Engineer: The target is a TIGR02444 family protein from Gammaproteobacteria: MISLTDYALELYQQPEVQGCCLSLQDEYGIDVPYALFLCWYGACVGDLPEALGSKTLAHSQSLSQQVIRPLRAARRWMKEGWQAQPELRERIKAAELKAELALLKELESMAAPWIEQPTASGSQQSIRNNLCGYGGLFAPAIPDARWQVLLSSAPQLPASV
The starting design is a 75-residue minibinder: METELERLARRAREAARAGDEEALRRVWSDAMDSDPVNALGIFEIARGAALALDDPDAERKARIVLRVFEDYIDQ

Modelled complex:
């Protein structure tokens, strides 16, 4: 089974996917690593169980709020506000990326008990269910159509119908 | 009209095919200004471009892409 990191790399090598995720992040405040996890789980395992979803969402929100977004805010402000420290800013960018990579690995680890017993292959419908369920948690809810680029671009295994 | 991310992807392929470490570092830095996860996508594009070269240096250039990315992350 493909790792979450390798799946994310394959999905994100598509610039239209990069643009879609950036737009959703800026407009609705999604956490991109979590959206990638939802695609991967849907593609490889299926519909996200409630217990796993609650646990992984809480973990992703905590790290995003306490680590990733503060680093992003610092990085973005320093671009204009502290131009005398370009090397420090590069280190902050690197730290932000490392935190996102660590989150991906932790989300995969949290899913491990469910993926040890794959009973059915994933599906496009499960990817849709997982993303739309996440979008429904926002206020206002993210329109289902906003996920279409991710849905049409997400790698899938050959389906067993 | 080419988007910012598509332009980054083109720059990444060109730098990877040339084995140009300084250009790769600039591409990583610019990709990170949009979103750190985009840098992962740009890295994979660059690595794929190097591996796709029809020349004996393809694997060496792919190793350059990886090393420069790892150095950027570990700074």
């Amino acid at each position: 089974m493909i790792s979450l990191t390798d799946y994310a790399l394959e999905l994100y090598q598509q610039p239209e996917v990069q643009g879609c995720c950036l737009s959703l992040q800026d407009e609705y405040g999604i956490d991109v690593p979590y959206a990638l996890f939802l695609c991967w789980y849907g593609a490889c395992v299926g519909d996200l169980p409630e217990a796993l979803g609650s646990k992984t969402l809480a973990h992703s929100q905590s790290l995003s709020q306490q680590v990733i977004r503060p680093l992003r805010a610092a990085r973005r402000w320093m671009k204009e506000g502290w131009q005398a420290q370009p090397e420090l800013r590069e280190r902050i960018k690197a730290a932000e990326l490392k935190a996102e990579l660590a989150l991906l690995k932790e989300l995969e680890s949290m899913a491990a008990p469910w993926i040890e017993q794959p009973t059915a292959s994933g599906s496009q419908q499960s990817i849709r269910n997982n993303l739309c369920g996440y979008g429904g948690l926002f206020a206002p809810a993210i329109p289902d159509a906003r996920w279409q680029v991710l849905l049409s671009s997400a790698p899938q295994l050959p389906a067993s119908v | 009209m080419e988007t910012e991310l598509e332009r980054l992807a083109r720059r990444a392929r060109e730098a990877a095919r040339a084995g140009d470490e300084e250009a790769l570092r600039r591409v990583w830095s610019d990709a990170m200004d949009s979103d750190p996860v985009n840098a992962l996508g740009i890295f994979e594009i660059a690595r794929g471009a190097a591996l796709a070269l029809d020349d004996p240096d393809a694997e060496r250039k792919a190793r350059i892409v990886l090393r420069v990315f790892e150095d950027y992350i570990d700074q």
How does it sit?

Analyst: Binder helix 3 lies against the target's Leu9, Tyr12, Leu97 and Leu101. Helix 2 meets target Arg75, Arg89 and Lys93, helix 4 runs along Glu90 to Lys98, and helix 1 touches Pro15 and Gln18. All structures and binding effects here are computed, and would need confirming by experiment.

Engineer: Is p.Glu44Ser, in helix 3, predicted to bind more strongly, more weakly or the same?

Analyst: Much more strongly. Glutamate rests against target Leu9 and Gln13. Serine keeps both contacts and hydrogen-bonds to the Leu9 backbone and to Gln13, so a short polar group seems to fit better. This mutant becomes the baseline.

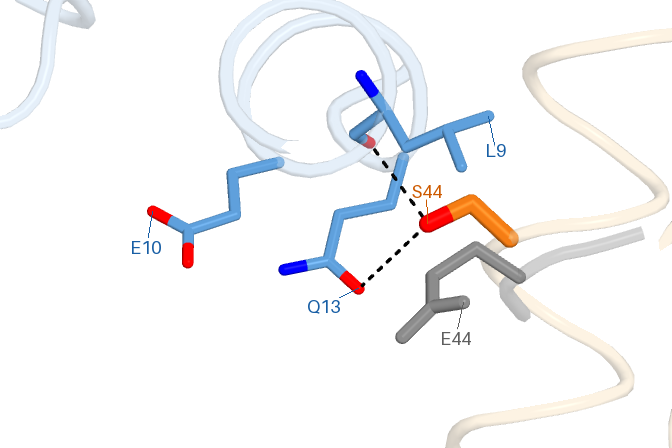
The p.Glu44Ser site by target Leu9 and Gln13, with the old side chain gray, the new one orange and target residues blue. Dashes in these pictures mark polar contacts in a single prediction; some don't hold up in repeat predictions, and the text doesn't count them.

Engineer: Does p.Val37Tyr, also in helix 3, strengthen predicted binding?

Analyst: No, it weakens it. Valine nestles among target Tyr12, Gln18, Leu22 and Val32. Tyrosine gives up Gln18 and Leu22, reaching Pro33 and Leu36 and hydrogen-bonding to Glu100. Binder Asp35 loses target Leu22 and Gln25, suggesting the ring displaces its neighbours.

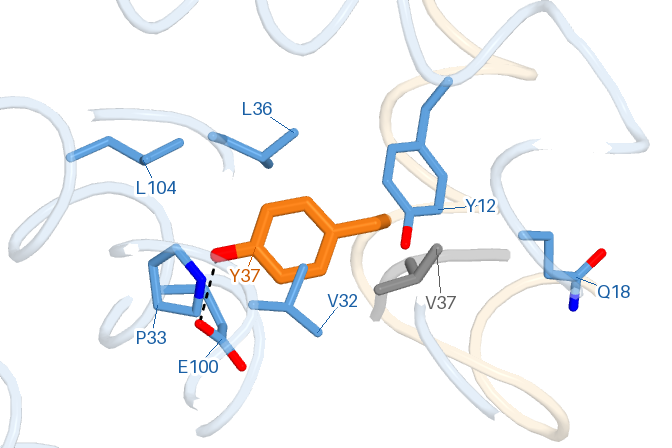
The p.Val37Tyr site near target Tyr12, Val32 and Glu100.

Engineer: Does combining p.Met32Glu in helix 2 with p.Asp74Ser in helix 4 enhance predicted affinity?

Analyst: No, it falls sharply, and no reliable pose emerges. In the baseline, Met32 lies against target Lys93, Glu96 and Leu97, while Asp74 pairs with Lys98. Placing an acid beside Glu96 or removing that salt bridge could each be costly.

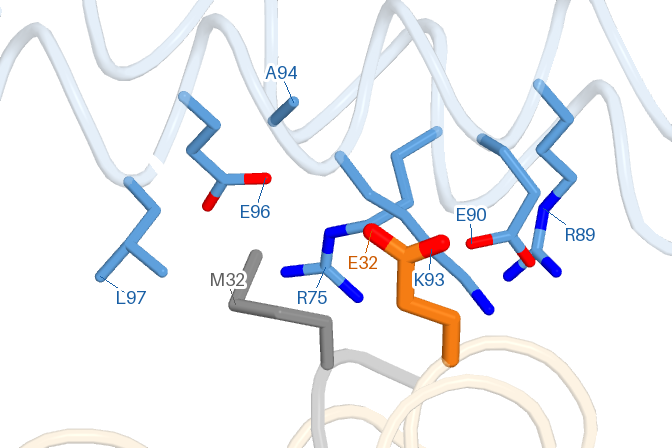
The p.Met32Glu site, overlaid on the baseline pose, by target Lys93, Glu96 and Leu97.

Engineer: True or false: p.Val37Phe is predicted to bind less tightly than the baseline.

Analyst: True, by a wide margin. Like tyrosine, phenylalanine trades target Gln18 and Leu22 for Pro33, Leu36 and Glu100, and binder Asp35 loses the same partners. Both rings appear too bulky, and this one lacks a hydroxyl to compensate through Glu100.

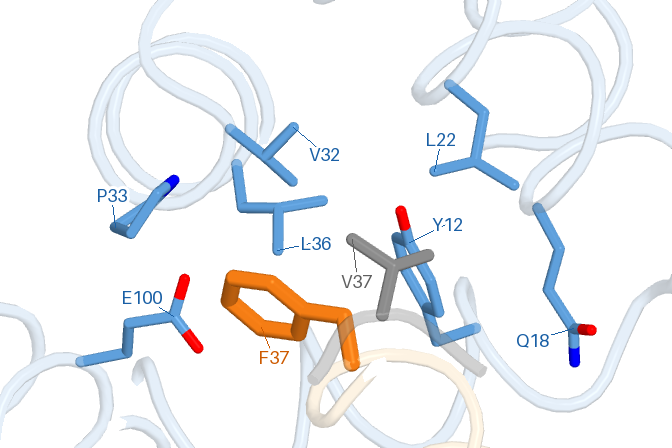
The p.Val37Phe site among target Tyr12, Leu22, Val32 and Glu100.

Engineer: Which is predicted to bind more tightly, the baseline or p.Leu5Phe in helix 1 with p.Ile73Val in helix 4?

Analyst: The mutant. Phenylalanine keeps leucine's contacts with target Pro15 and Gln18 and adds Gln13. Valine touches target Leu97, Lys98 and Leu101, where isoleucine meets only Leu97. Either the broader ring or the smaller side chain could improve packing, and both enter the baseline.

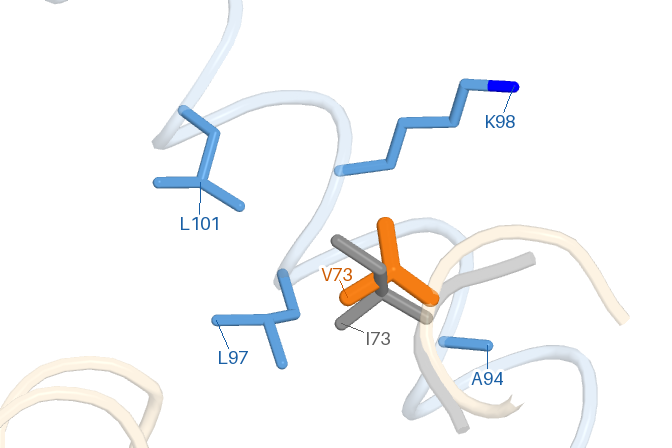
The p.Ile73Val site by target Leu97, Lys98 and Leu101.

Engineer: How would you class predicted binding for p.Leu40Val with p.Ile45Leu, both in helix 3: stronger, weaker or unchanged?

Analyst: Far weaker, without a trustworthy pose. Baseline Leu40 fills a hydrophobic patch of target Leu9, Tyr12, Leu97 and Leu101, and Ile45 touches Gln13. Valine may be too short to span the patch, though the other mutation could contribute.

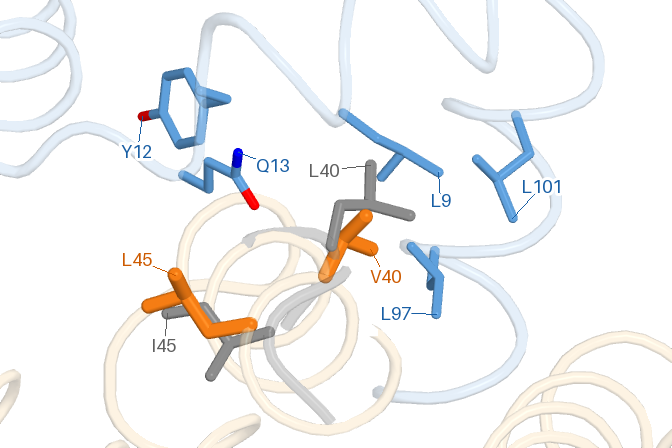
The p.Leu40Val and p.Ile45Leu sites near target Leu9, Tyr12, Gln13 and Leu97.

Engineer: Is p.Ser29Ile, in helix 2, expected to bring stronger binding?

Analyst: No, much weaker. Serine hydrogen-bonds to target Glu90 and Lys93. Isoleucine leans on Glu90 and retains only the backbone bond to Lys93. These charged neighbours probably need a polar partner.

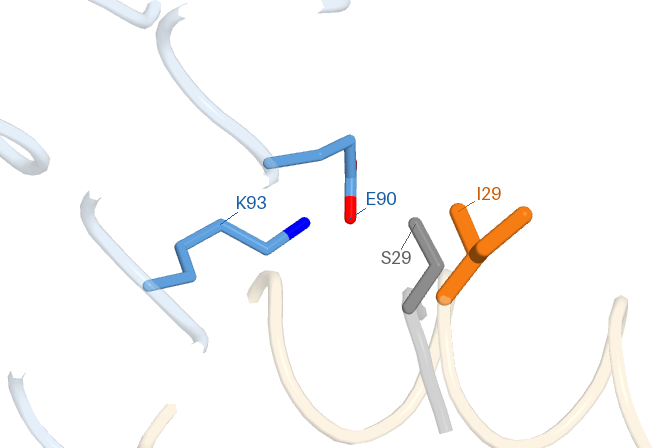
The p.Ser29Ile site beside target Glu90 and Lys93.

Engineer: Does p.Phe5Tyr with p.Tyr72Phe, in helix 4, show enhanced affinity in the predictions?

Analyst: No, greatly diminished. Tyr5 gains a hydrogen bond to the target's Tyr12 backbone but loses Gln13. Phe72 gives up tyrosine's hydrogen bond to target Glu90 and its Leu97 contact, only grazing the surface. That missing hydroxyl may matter, but neither mutation is isolated.

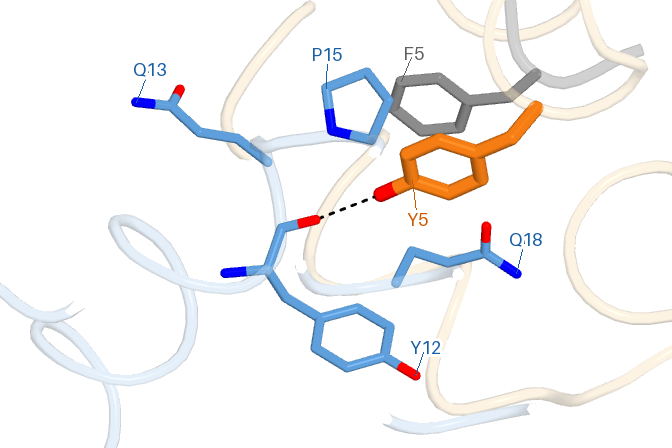
The p.Phe5Tyr site near target Tyr12, Gln13, Pro15 and Gln18.

Engineer: True or false: p.Met32Leu alone lowers predicted affinity.

Analyst: True, substantially. Leucine keeps target Lys93 and Leu97 but misses Glu96, and binder Ala39 and Tyr72 lose Leu97. Methionine's flexible, unbranched chain may fit where a branched one cannot.

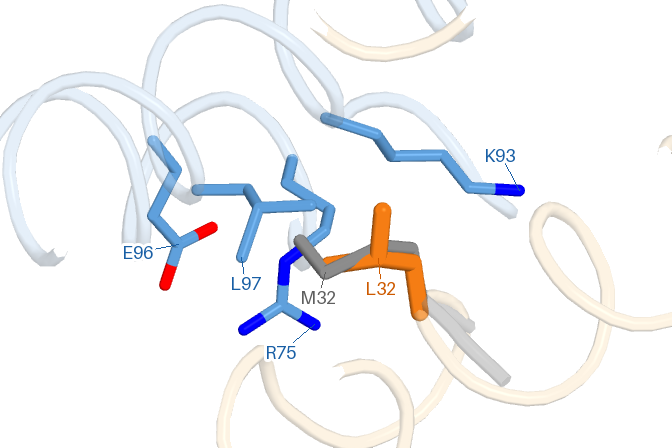
The p.Met32Leu site by target Lys93, Glu96 and Leu97.

Engineer: Between p.Val73Tyr and the baseline, which has the tighter predicted binding?

Analyst: The baseline, by far. Tyrosine touches target Leu97, Lys98 and Leu101 just as valine does, so those contacts don't explain it. Binder Asn38 loses its hydrogen bond to target Gln18 and Ala39 loses Leu97, perhaps because the added bulk nudges helix 3.

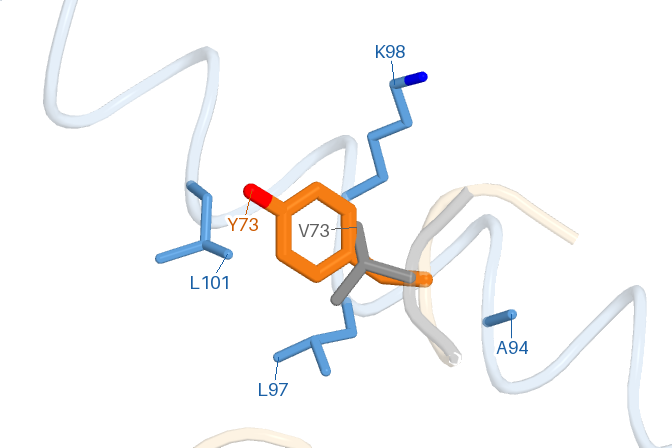
The p.Val73Tyr site by target Leu97, Lys98 and Leu101.

Engineer: Stronger, weaker or no change: what is predicted for p.Phe5Met with p.Gln75Met at the binder's tail?

Analyst: Much weaker. Met5 keeps target Gln18 but loses Gln13 and Pro15, while Met75 adds Glu90 and Arg91 to glutamine's Ala94 contact. The ring's coverage may be worth more than the tail's gains, though the effects can't be separated.

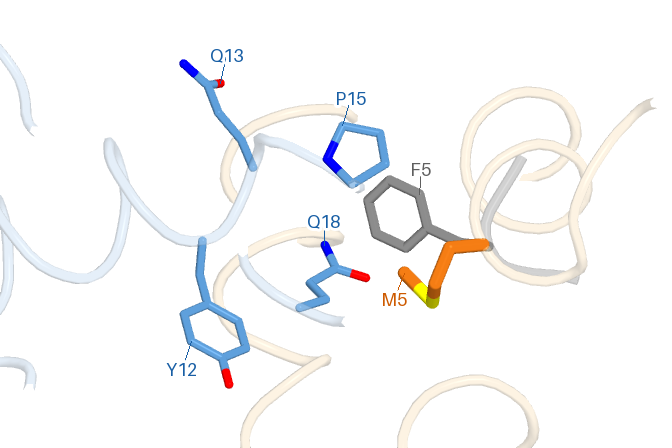
The p.Phe5Met site near target Gln13, Pro15 and Gln18.

Engineer: Does p.Leu40Glu make the modelled binding stronger?

Analyst: No, it weakens markedly. Glutamate still touches target Tyr12, Leu97 and Leu101, but loses Leu9 and comes close to Glu100. Burying a charge near a like charge is a plausible cause.

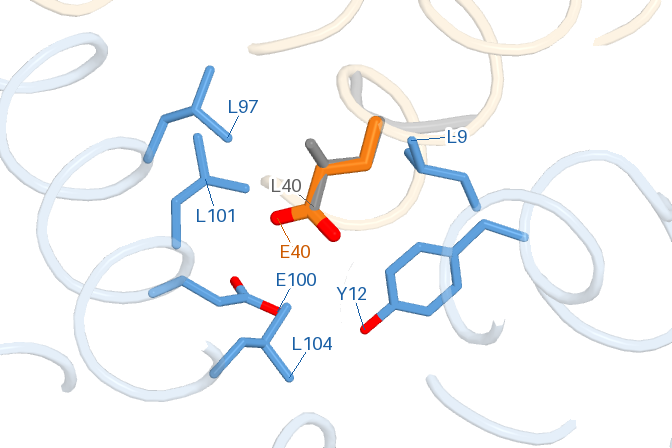
The p.Leu40Glu site among target Leu9, Tyr12, Leu97 and Glu100.

Engineer: Is computed affinity enhanced by p.Pro36Asp, in helix 3, with p.Leu40Ile?

Analyst: No, it drops steeply, and the binder shifts. Proline sits against target Glu96, Leu97 and Glu100, whereas aspartate pairs with Arg76 and bonds through its backbone to Gln18. Ile40 keeps target Tyr12 but exchanges Leu9, Leu97 and Leu101 for Pro33, Leu36 and Leu104. Acid repulsion or isoleucine's different branching could drive the move.

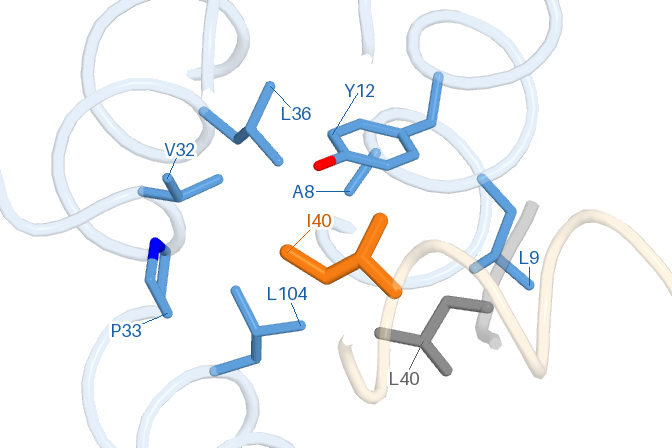
The p.Leu40Ile site near target Tyr12, Pro33, Leu36 and Leu104.

Engineer: True or false: p.Leu40Phe with p.Arg47Trp, both in helix 3, should bind less tightly.

Analyst: True, the predicted loss is large. Phe40 keeps target Tyr12, Leu97 and Leu101 but loses Leu9. Trp47 settles against Leu9, which arginine only brushes. The patch may need leucine's shape as well as hydrophobicity, although tryptophan could share the blame.

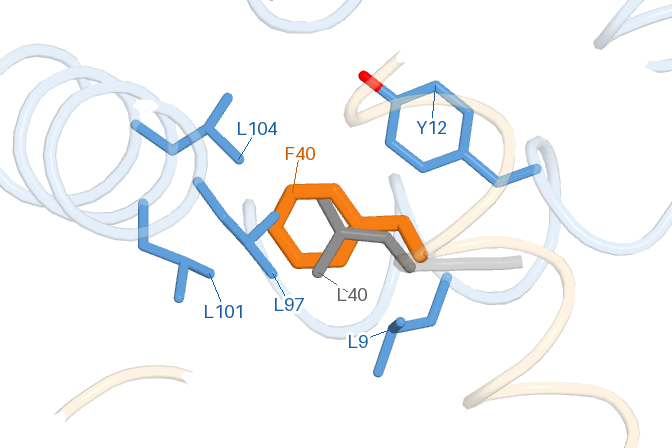
The p.Leu40Phe site among target Leu9, Tyr12, Leu97 and Leu101.

Engineer: Compare p.Asp33Pro, in helix 2, plus p.Tyr72Arg with the baseline: which is modelled as tighter?

Analyst: The baseline, by a long way; the mutant has no dependable pose. Asp33 forms salt bridges with target Arg89 and Lys93, and Tyr72 engages Glu90 and Leu97. Proline removes the charge and may distort the helix, while arginine replaces the ring, so either could be responsible.

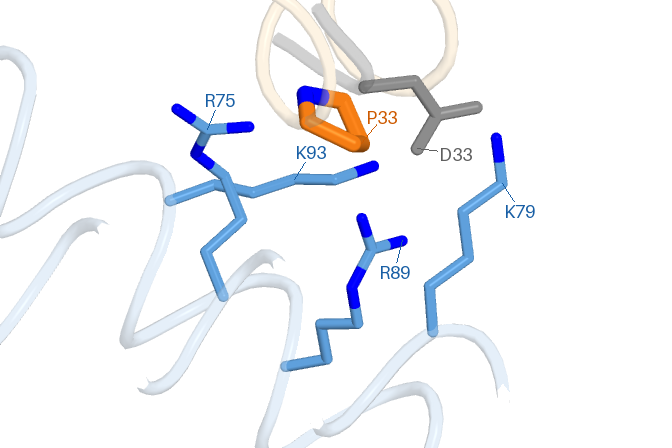
The p.Asp33Pro site, overlaid on the baseline pose, near target Arg75, Arg89 and Lys93.

Engineer: Where does p.Met32Tyr fall in predicted binding: stronger, weaker or unchanged?

Analyst: Much weaker. Tyrosine keeps target Lys93 and Leu97 and gains a backbone hydrogen bond to Arg75, but loses Glu96. As with leucine, binder Ala39 and Tyr72 lose Leu97, again suggesting that a slender chain fits best.

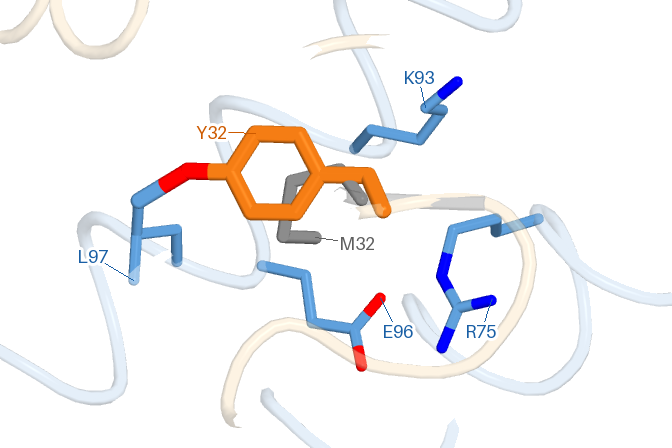
The p.Met32Tyr site by target Arg75, Lys93, Glu96 and Leu97.

Engineer: Which design comes out best overall?

Analyst: The one carrying p.Glu44Ser, p.Leu5Phe and p.Ile73Val, predicted to bind far better than the start, with a confidently modelled interface. Its sequence is: METEFERLARRAREAARAGDEEALRRVWSDAMDSDPVNALGIFSIARGAALALDDPDAERKARIVLRVFEDYVDQ

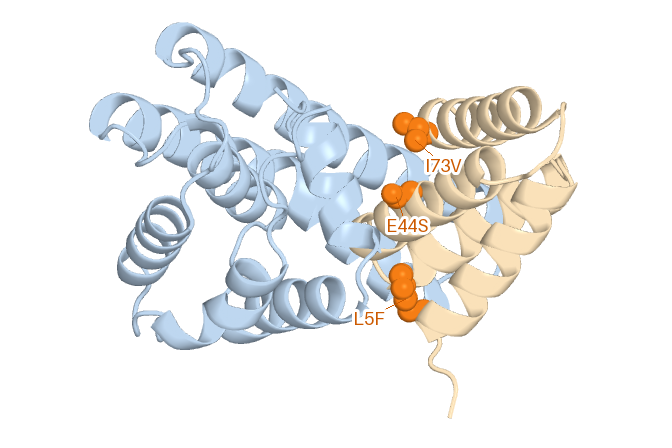
The final complex, with the target pale blue, the binder pale orange and side chains that differ from the start as orange spheres.

Engineer: What does this target want from a binder?

Analyst: The predictions favor a closely fitted hydrophobic centre: binder Leu40 across target Leu9, Tyr12, Leu97 and Leu101, compact Val37 by Tyr12 and Leu22, and flexible Met32 over Lys93 and Leu97. Around it, they favor small hydrogen-bonding side chains, with Ser44 at target Leu9 and Gln13, and Ser29 at Glu90 and Lys93.

Binder Phe5 over target Pro15 and Val73 by Leu101 are favored as a pair. The support for binder Asp33, Pro36, Tyr72 and Asp74 is less direct, since each changes only alongside another mutation.

The predictions disfavor rings at binder positions 32, 37 and 73, leucine at 32, a hydrophobic replacement for Ser29, and an acid at 40 near target Glu100. Extra contacts appear to help little when they dislodge existing ones.